# Swaps in a minibinder against ribosomal protein uL22

The target is large ribosomal subunit protein uL22 from Bacteria candidate phyla.

Target sequence: MEVRASLRYLKTAPRKVRLVCDLIRGKKLLESIHQLTFLRKQAASDLLPLLQSVLANAKQKELKVDELYIKEIRCDEGPSLKRFLYRSRGRATPIKKIMSHVTIIVSDEVKQGKSLGSRKE

Starting binder sequence: GHYPMSREEFLRRFIRPIKIQANVLGVEMSDEEAERLLREFVSEEEFEELKNGPPEDRLEVLNRIYAYLKEKYQ

Structure prediction before any mutation:
């Protein structure tokens, strides 16, 4: 069973967000929440509410939270804003700030189809 | 001065994941209750070691707290 959540218009650059997405992709959901809590990156703090949202959605569907893993997490580019660094020697430096859209999907299923009589050890 | 992270700010970072753990188990826990539980698990000297130590030690503390909460509220 899959459960998803999304976070749109995040004001952290996609490149920074993707580094954190890569860190947690494929890991257990609860473990990922713990890891991001102590990571001293703005993107980790930004993604924690997203992980909490998907956890709440999964709990509402009565899934076993301990069995959930991050099947997919991706960061798409959102709109960009053009800004200027404050001038100090006669010129403003143009900068571009790109927003992010993040989608997470968690699942309690192994990549292979379910086997009700599994022999895994 | 330089402000990498105050002791109180570091402690507060544990409170949120503890409250999330409790919520997973169907329990609403206040900030004060989560802090009290944390202090039962970790002495003040151990907090300094956690602050200066590797991240694995912090994750281990959270794992132990979650195991306790599962046993208590199962």
């Amino acid at each position: 069973m899959e459960v998803r959540a999304s976070l749109r218009y995040l004001k952290t650059a996609p490149r920074k967000v993707r580094l954190v997405c890569d860190l947690i992709r494929g890991k257990k959901l609860l473990e990922s929440i713990h890891q991001l809590t102590f990571l001293r990156k703005q993107a980790a703090s930004d993604l924690l509410p997203l992980l909490q949202s998907v956890l709440a959605n999964a709990k509402q569907k009565e899934l076993k939270v301990d069995e959930l893993y991050i099947k997919e997490i991706r960061c798409d580019e959102g709109p960009s804003l053009k800004r200027f660094l404050y001038r100090s020697r006669g010129r403003a430096t143009p900068i571009k700030k790109i927003m992010s859209h993040v989608t997470i999907i968690v699942s309690d299923e192994v990549k292979q189809g379910k086997s009700l009589g599994s022999r895994k050890e | 001065g330089h402000y990498p992270m105050s002791r109180e700010e570091f402690l507060r970072r544990f409170i949120r994941p503890i409250k999330i753990q409790a919520n997973v188990l169907g329990v609403e826990m206040s900030d004060e209750e989560a802090e009290r539980l944390l202090r039962e698990f970790v002495s003040e000297e151990e907090f300094e070691e956690l602050k200066n130590g590797p991240p694995e030690d912090r994750l281990e503390v959270l794992n132990r707290i979650y195991a306790y909460l599962k046993e208590k509220y199962q």

All structures and binding outcomes here are computed predictions, and none comes from an experiment.

## Mutant 1: R16Q+R58M

Binder R16, in helix 1, grazes target Q52, while R58, in helix 4, rests on target F38. With R16Q+R58M in place, predicted binding is weaker than for the starting design, which remains the baseline. The mutant cannot be placed reliably on the target, so its contacts are unknown. Both swaps remove a positive charge, but their effects cannot be separated.

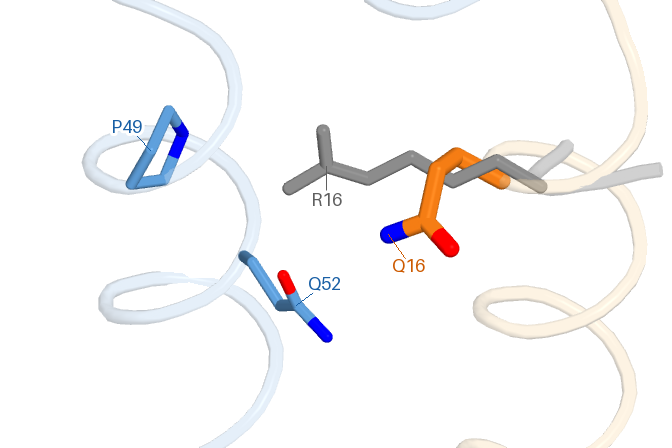
R16Q, with the old side chain in gray, the new one in orange, and target P49 and Q52 in blue. Dashes in these pictures mark polar contacts in a single prediction; the text counts only contacts that most of the models share.

## Mutant 2: F14W

Binder F14, in helix 1, lies against target F38. Predicted affinity after F14W stands about level with the baseline, and the swap is not kept. Tryptophan meets the same target ring, so its extra aromatic surface apparently adds little.

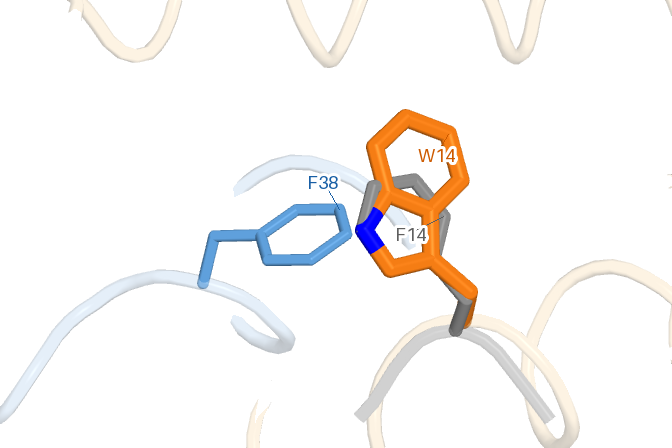
F14W beside target F38.

## Mutant 3: N23D+L59I

Binder N23, in helix 1, makes a backbone hydrogen bond to target K59, and binder L59, in helix 4, sits against target H34 and Q35. Relative to the baseline, N23D+L59I raises predicted affinity, and both swaps carry forward.

D23 keeps the hydrogen bond and adds packing and a salt bridge with target K59. Binder I59 has the same partners as the leucine, while binder F10 and R13 lose their packing against target F38. The new charge pair may help, as may the shape of isoleucine, but neither is tested alone.

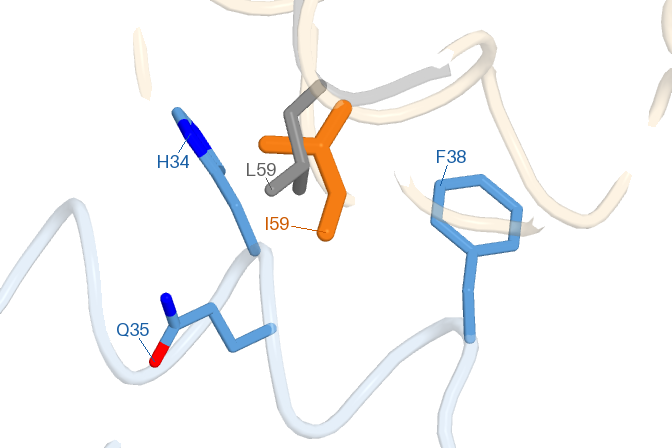
L59I with target H34, Q35 and F38.

## Mutant 4: R16M+R58K

Binder R16 only brushes target L48 and Q52, and binder R58 leans on target F38. With R16M+R58K in place, modelled binding is stronger, and this mutant becomes the baseline.

M16 now packs against target L48 and K58 stays on target F38, although binder R13 loses its hydrogen bond to the backbone of target T37. A flexible, nonpolar methionine plausibly suits a leucine neighbor better than arginine does, though the lysine may also contribute.

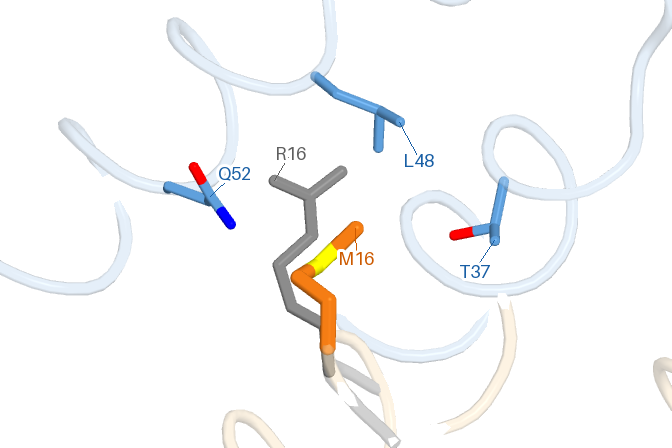
R16M with target T37, L48 and Q52.

## Mutant 5: P17A+I59K

Binder P17, in helix 1, sits on target T37, and binder I59 contacts target H34 and Q35. Computed affinity after P17A+I59K stands far below the baseline, so the pair is dropped.

A17 only skims target H34 and T37, and the new lysine trades packing for a salt bridge with target E31. Elsewhere, binder M5 reaches target R40, binder F10 returns to target F38, and binder R13 regains its hydrogen bond. These gains apparently cannot replace close packing at the swapped positions.

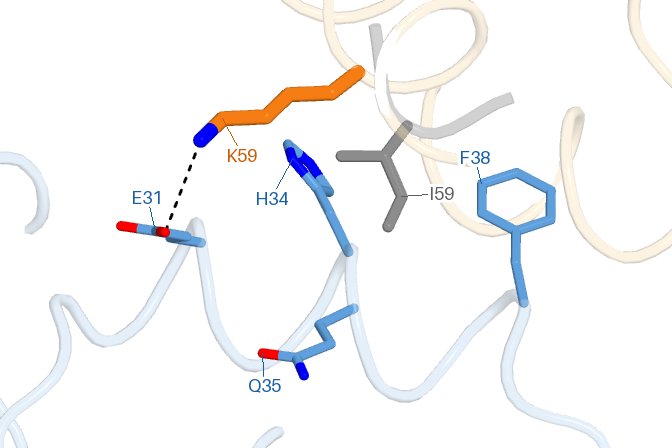
I59K with target E31, H34, Q35 and F38.

## Mutant 6: L62Y

Binder L62, in helix 4, touches the rings of target H34 and F38. Against the baseline, L62Y sharply lowers predicted affinity, so leucine stays. No dependable bound structure emerges. A bulky, hydroxyl-tipped ring probably fits poorly where the smaller leucine meets both target side chains.

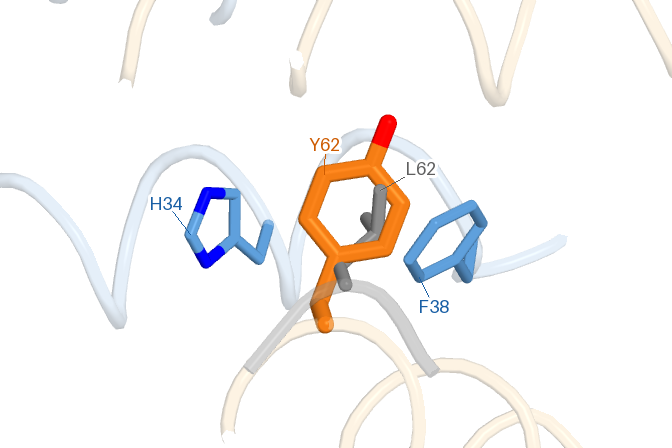
L62Y beside target H34 and F38.

## Mutant 7: F14M

Binder F14 has target F38 as its packing partner. With F14M in place, binding is predicted to be stronger than for the baseline, and the swap is adopted.

M14 keeps that contact, and binder P55, in helix 4, now joins it on target F38. Since the larger tryptophan makes little difference, the benefit may come from flexibility, with methionine letting the surrounding residues settle around the target ring.

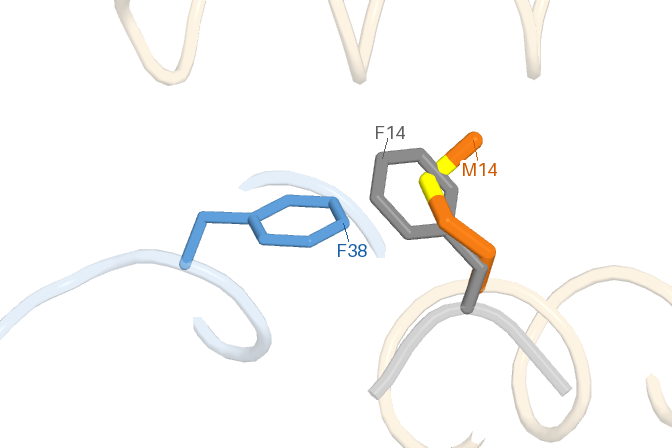
F14M beside target F38.

## Mutant 8: Q21R

Binder Q21, in helix 1, hydrogen-bonds to target H34. Expected affinity after Q21R stands far below the baseline, and glutamine is retained. The mutant's position on the target is uncertain. Arginine is longer and charged, so it may be unable to reproduce the neutral amide's bond to histidine.

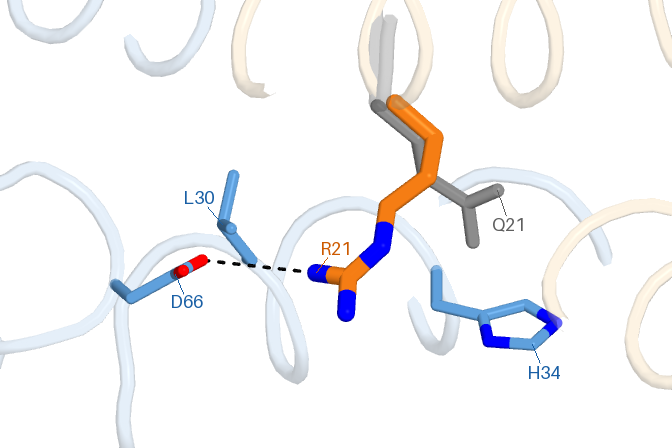
Q21R with target L30, H34 and D66.

## Mutant 9: I59M+Y66F

Binder I59 packs against target H34, Q35 and F38. Further along helix 4, binder Y66 lies against target L30 and D66 and hydrogen-bonds to that aspartate. I59M+Y66F greatly lowers computed affinity, and the baseline is unchanged.

There is no trustworthy complex to inspect. Phenylalanine lacks tyrosine's hydrogen-bonding hydroxyl and methionine lacks isoleucine's branched shape, and either loss could matter.

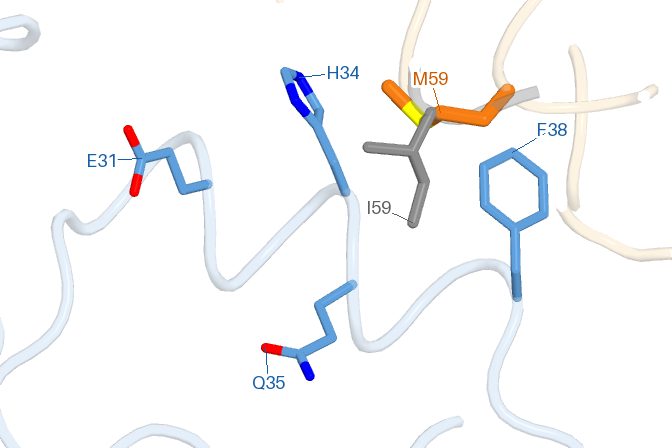
I59M with target E31, H34, Q35 and F38.

## Mutant 10: D23Y+K70H

Binder D23 holds target K59 through a salt bridge, packing and a backbone hydrogen bond. Binder K70, in helix 4, forms a salt bridge with target D66. With D23Y+K70H in place, predicted binding is much weaker than for the baseline, and the pair is set aside.

The binding mode is unresolved. Each swap removes a charged partner for the target, so this mutant alone cannot show which is responsible.

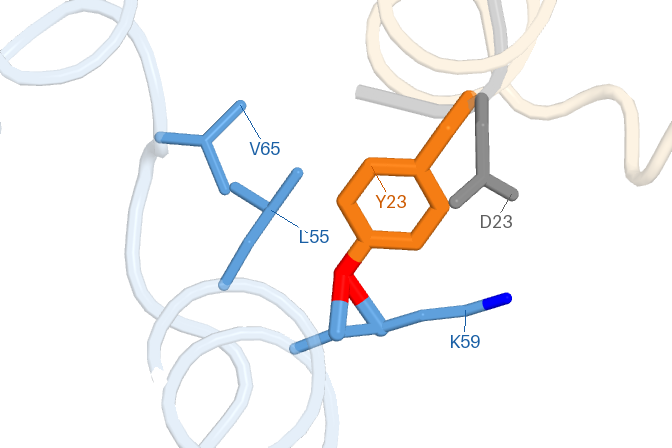
D23Y with target L55, K59 and V65.

## Mutant 11: M14L+M16I

In the baseline, binder M14 rests on target F38 and binder M16 on target T37. Modelled affinity after M14L+M16I stands far lower, so both methionines stay. The new contacts cannot be read with confidence. Both replacements are nonpolar but branched, which suggests that shape or flexibility matters at one or both sites.

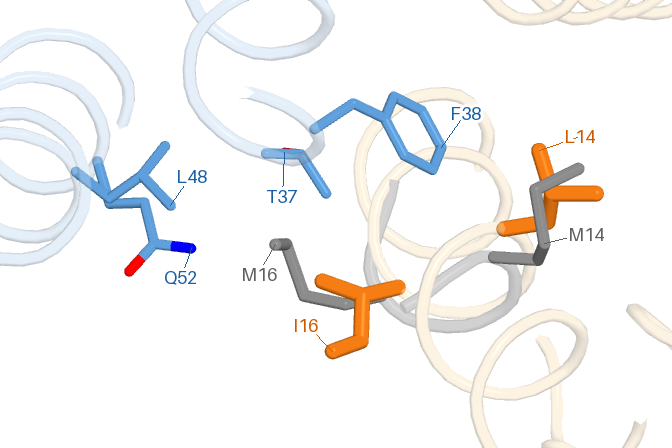
M14L+M16I with target T37, F38, L48 and Q52.

## Mutant 12: P17R+V24A

Binder P17 contacts target T37, and binder V24, later in helix 1, nestles against target L55 and V65. Compared with the baseline, P17R+V24A steeply lowers predicted affinity and is discarded. No reliable docked arrangement is found. Arginine may crowd the space of the compact proline, alanine may fall short of the hydrophobic patch, or both.

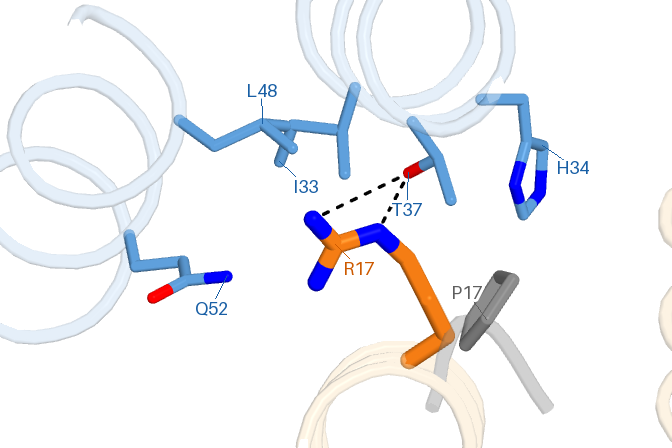
P17R with target I33, H34, T37, L48 and Q52.

## Mutant 13: P55A+Y66N

Binder P55 touches target F38, while binder Y66 covers target L30 and D66 and hydrogen-bonds to the latter. With P55A+Y66N in place, computed binding is far weaker, and the baseline holds.

A55 hardly reaches target F38, and N66 only grazes target H34. Binder I20 leaves target Q52, although binder Y3, F10 and M16 pick up target R40, F38 and L48, respectively. The likely cost is that the smaller side chains give up helix 4 contacts.

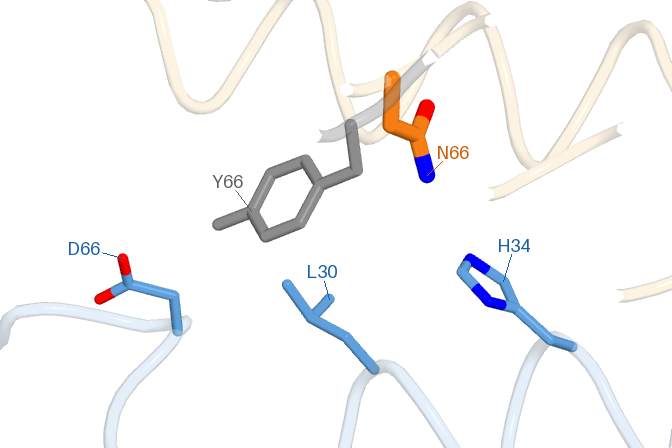
Y66N with target L30, H34 and D66.

## Mutant 14: L62R

Binder L62 offers a nonpolar surface to target H34 and F38. Predicted affinity after L62R stands far below the baseline, so the swap is rejected. The complex is too uncertain to assign contacts. Together with L62Y, this suggests a snug site with little tolerance for larger, more polar side chains.

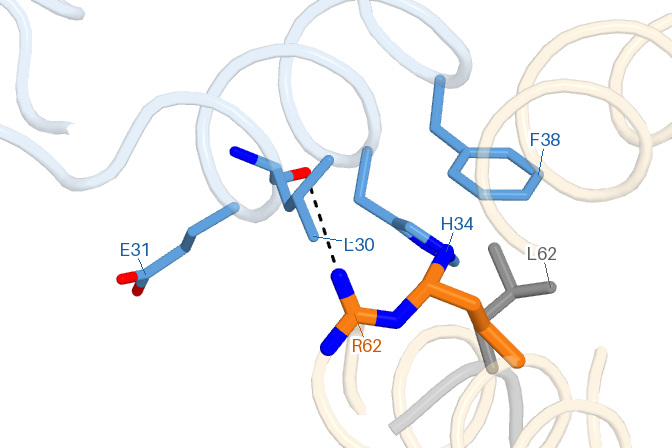
L62R with target L30, E31, H34 and F38.

## Mutant 15: R13Y+Y66L

In the current baseline, binder R13, in helix 1, hydrogen-bonds to the backbone of target T37 and lies along target F38. Binder Y66 engages target L30 and D66. R13Y+Y66L lowers expected affinity by a wide margin and is not carried forward.

No convincing bound structure results. Leucine cannot supply the side-chain hydrogen bond to target D66, and tyrosine may not match arginine's reach to the target backbone, so either swap could be costly.

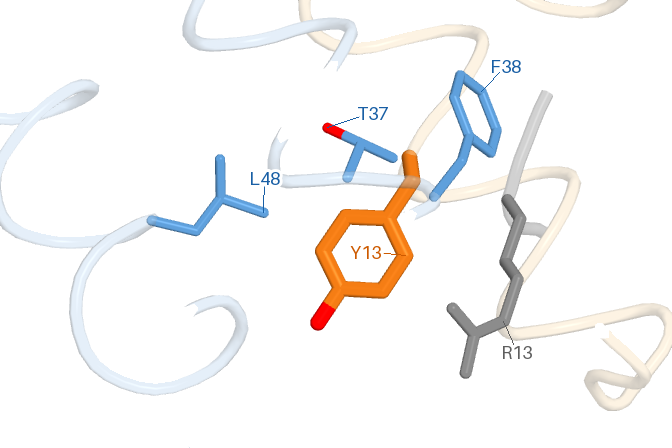
R13Y with target T37, F38 and L48.

## Mutant 16: R13T+Y66I

The same binder positions change: R13, which contacts target T37 and F38, and Y66, which contacts target L30 and D66. With R13T+Y66I in place, modelled binding is much weaker, and the baseline stays.

T13 still touches target F38 but lacks the hydrogen bond, and I66 merely brushes target H34. Binder M16 and I20 gain target I33 and L55, respectively. However, I20 leaves target Q52, binder I59 leaves target H34, and binder D23 loses its backbone hydrogen bond. Such scattered changes suggest that the whole interface shifts.

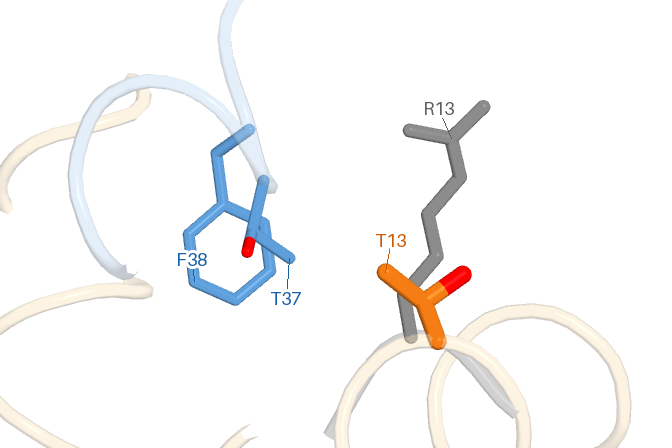
R13T beside target T37 and F38.

## Mutant 17: Q21E+K70R

Binder Q21 hydrogen-bonds to target H34, and binder K70 pairs with the charge of target D66. Computed affinity after Q21E+K70R stands far below the baseline, and neither swap is kept.

Without a credible complex, contacts cannot explain the drop. Glutamate preserves glutamine's size but adds a charge that may be costly to bury, while arginine preserves lysine's charge but alters its geometry.

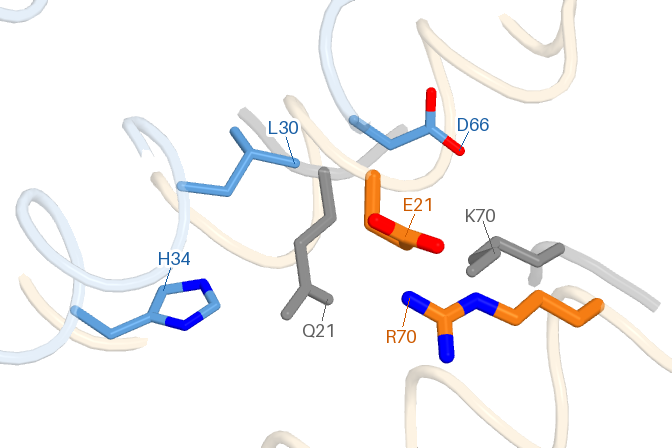
Q21E+K70R with target L30, H34 and D66.

## Mutant 18: D23Y+E40S

Binder D23 makes its salt bridge, backbone hydrogen bond and packing contact with target K59. Binder E40, in helix 2, has no persistent target contact. Relative to the baseline, D23Y+E40S raises predicted affinity, and both swaps are adopted.

Y23 gives up the polar bonds and lies against target L55 and K59, while S40 also lacks a steady partner. An aromatic ring covering leucine and the hydrocarbon stem of lysine may outweigh the charge pair, though an indirect effect of E40S remains possible. This also casts suspicion on K70H in mutant 10, without isolating it.

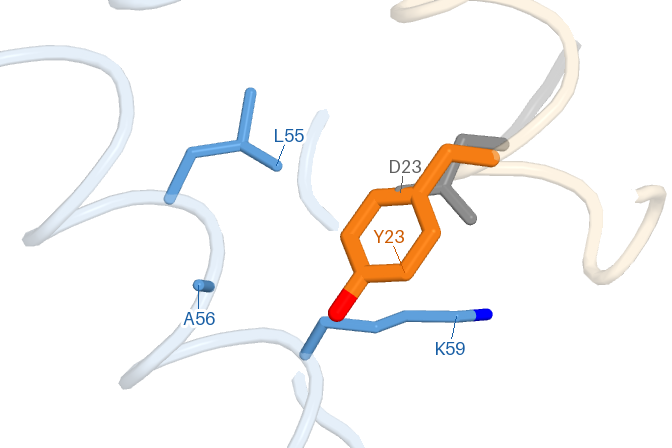
D23Y with target L55, A56 and K59.

## Mutant 19: K58R+I59L

Binder K58 rests on target F38, and binder I59 on target H34, Q35 and F38. With K58R+I59L in place, predicted binding is far weaker than for the baseline, which is retained.

The mutant has no well-defined placement, so contacts offer no explanation. Both swaps restore starting residues, which hints that the packing around target F38 now depends on exact side-chain shape.

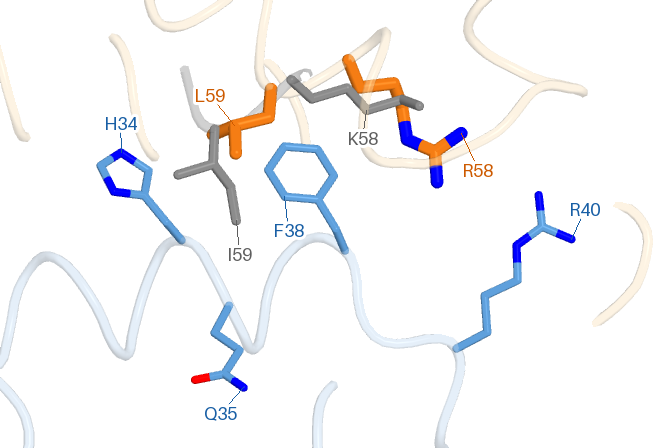
K58R+I59L with target H34, Q35, F38 and R40.

## Final design: F14M+R16M+N23Y+E40S+R58K+L59I

Mutant 18 is the best design overall. It is predicted to bind far more strongly than the starting design, and its interface is modelled with confidence.

Final binder sequence: GHYPMSREEFLRRMIMPIKIQAYVLGVEMSDEEAERLLRSFVSEEEFEELKNGPPEDKIEVLNRIYAYLKEKYQ

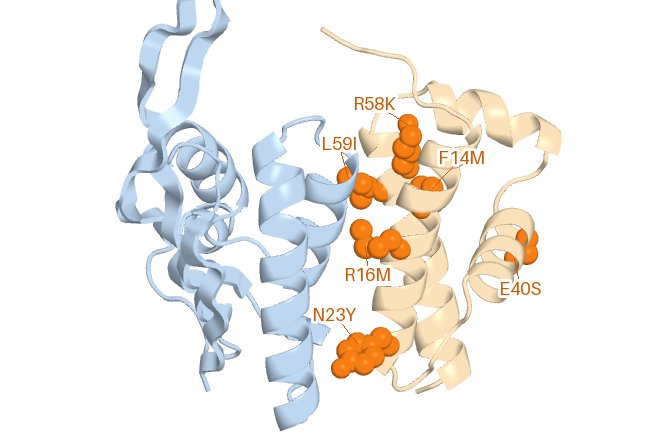
The whole final complex, with the target in pale blue, the binder in pale orange and the side chains that differ from the start as orange spheres.

## What this target wants from a binder

The predictions favor close, largely nonpolar packing around target F38 and H34, supplied by binder helices 1 and 4. Binder R13, M14, P55, K58, I59 and L62 surround F38, and the last two also meet H34. Single swaps support flexible methionine over an aromatic ring at binder position 14, and leucine over tyrosine or arginine at 62. Support for K58 with I59, and for M16 and compact P17 against target T37, comes only from paired swaps.

A second patch, around target L55, V65 and the stem of K59, appears to suit an aromatic ring at binder position 23 and valine at 24. Nearby, binder I20 packs against target I33 and Q52.

The favored design also keeps specific hydrogen bonds: binder R13 to the backbone of target T37, neutral binder Q21 to target H34, and binder Y66 to target D66. Every mutant replacing one of these residues has much weaker predicted binding, although only Q21R is a lone swap. Salt bridges are a less consistent guide. Binder E9 pairs with target R40 in the final complex, whereas the bridge from binder K70 is no longer evident. Lysine is still the cautious choice there, since both mutants that replace it fare poorly.

The predictions argue against bulky polar residues at binder position 62 and charge at 21. More tentatively, they disfavor shrinking 24, 55 or 66, branching at 14 and 16 together, and trading the packing at 59 for a salt bridge.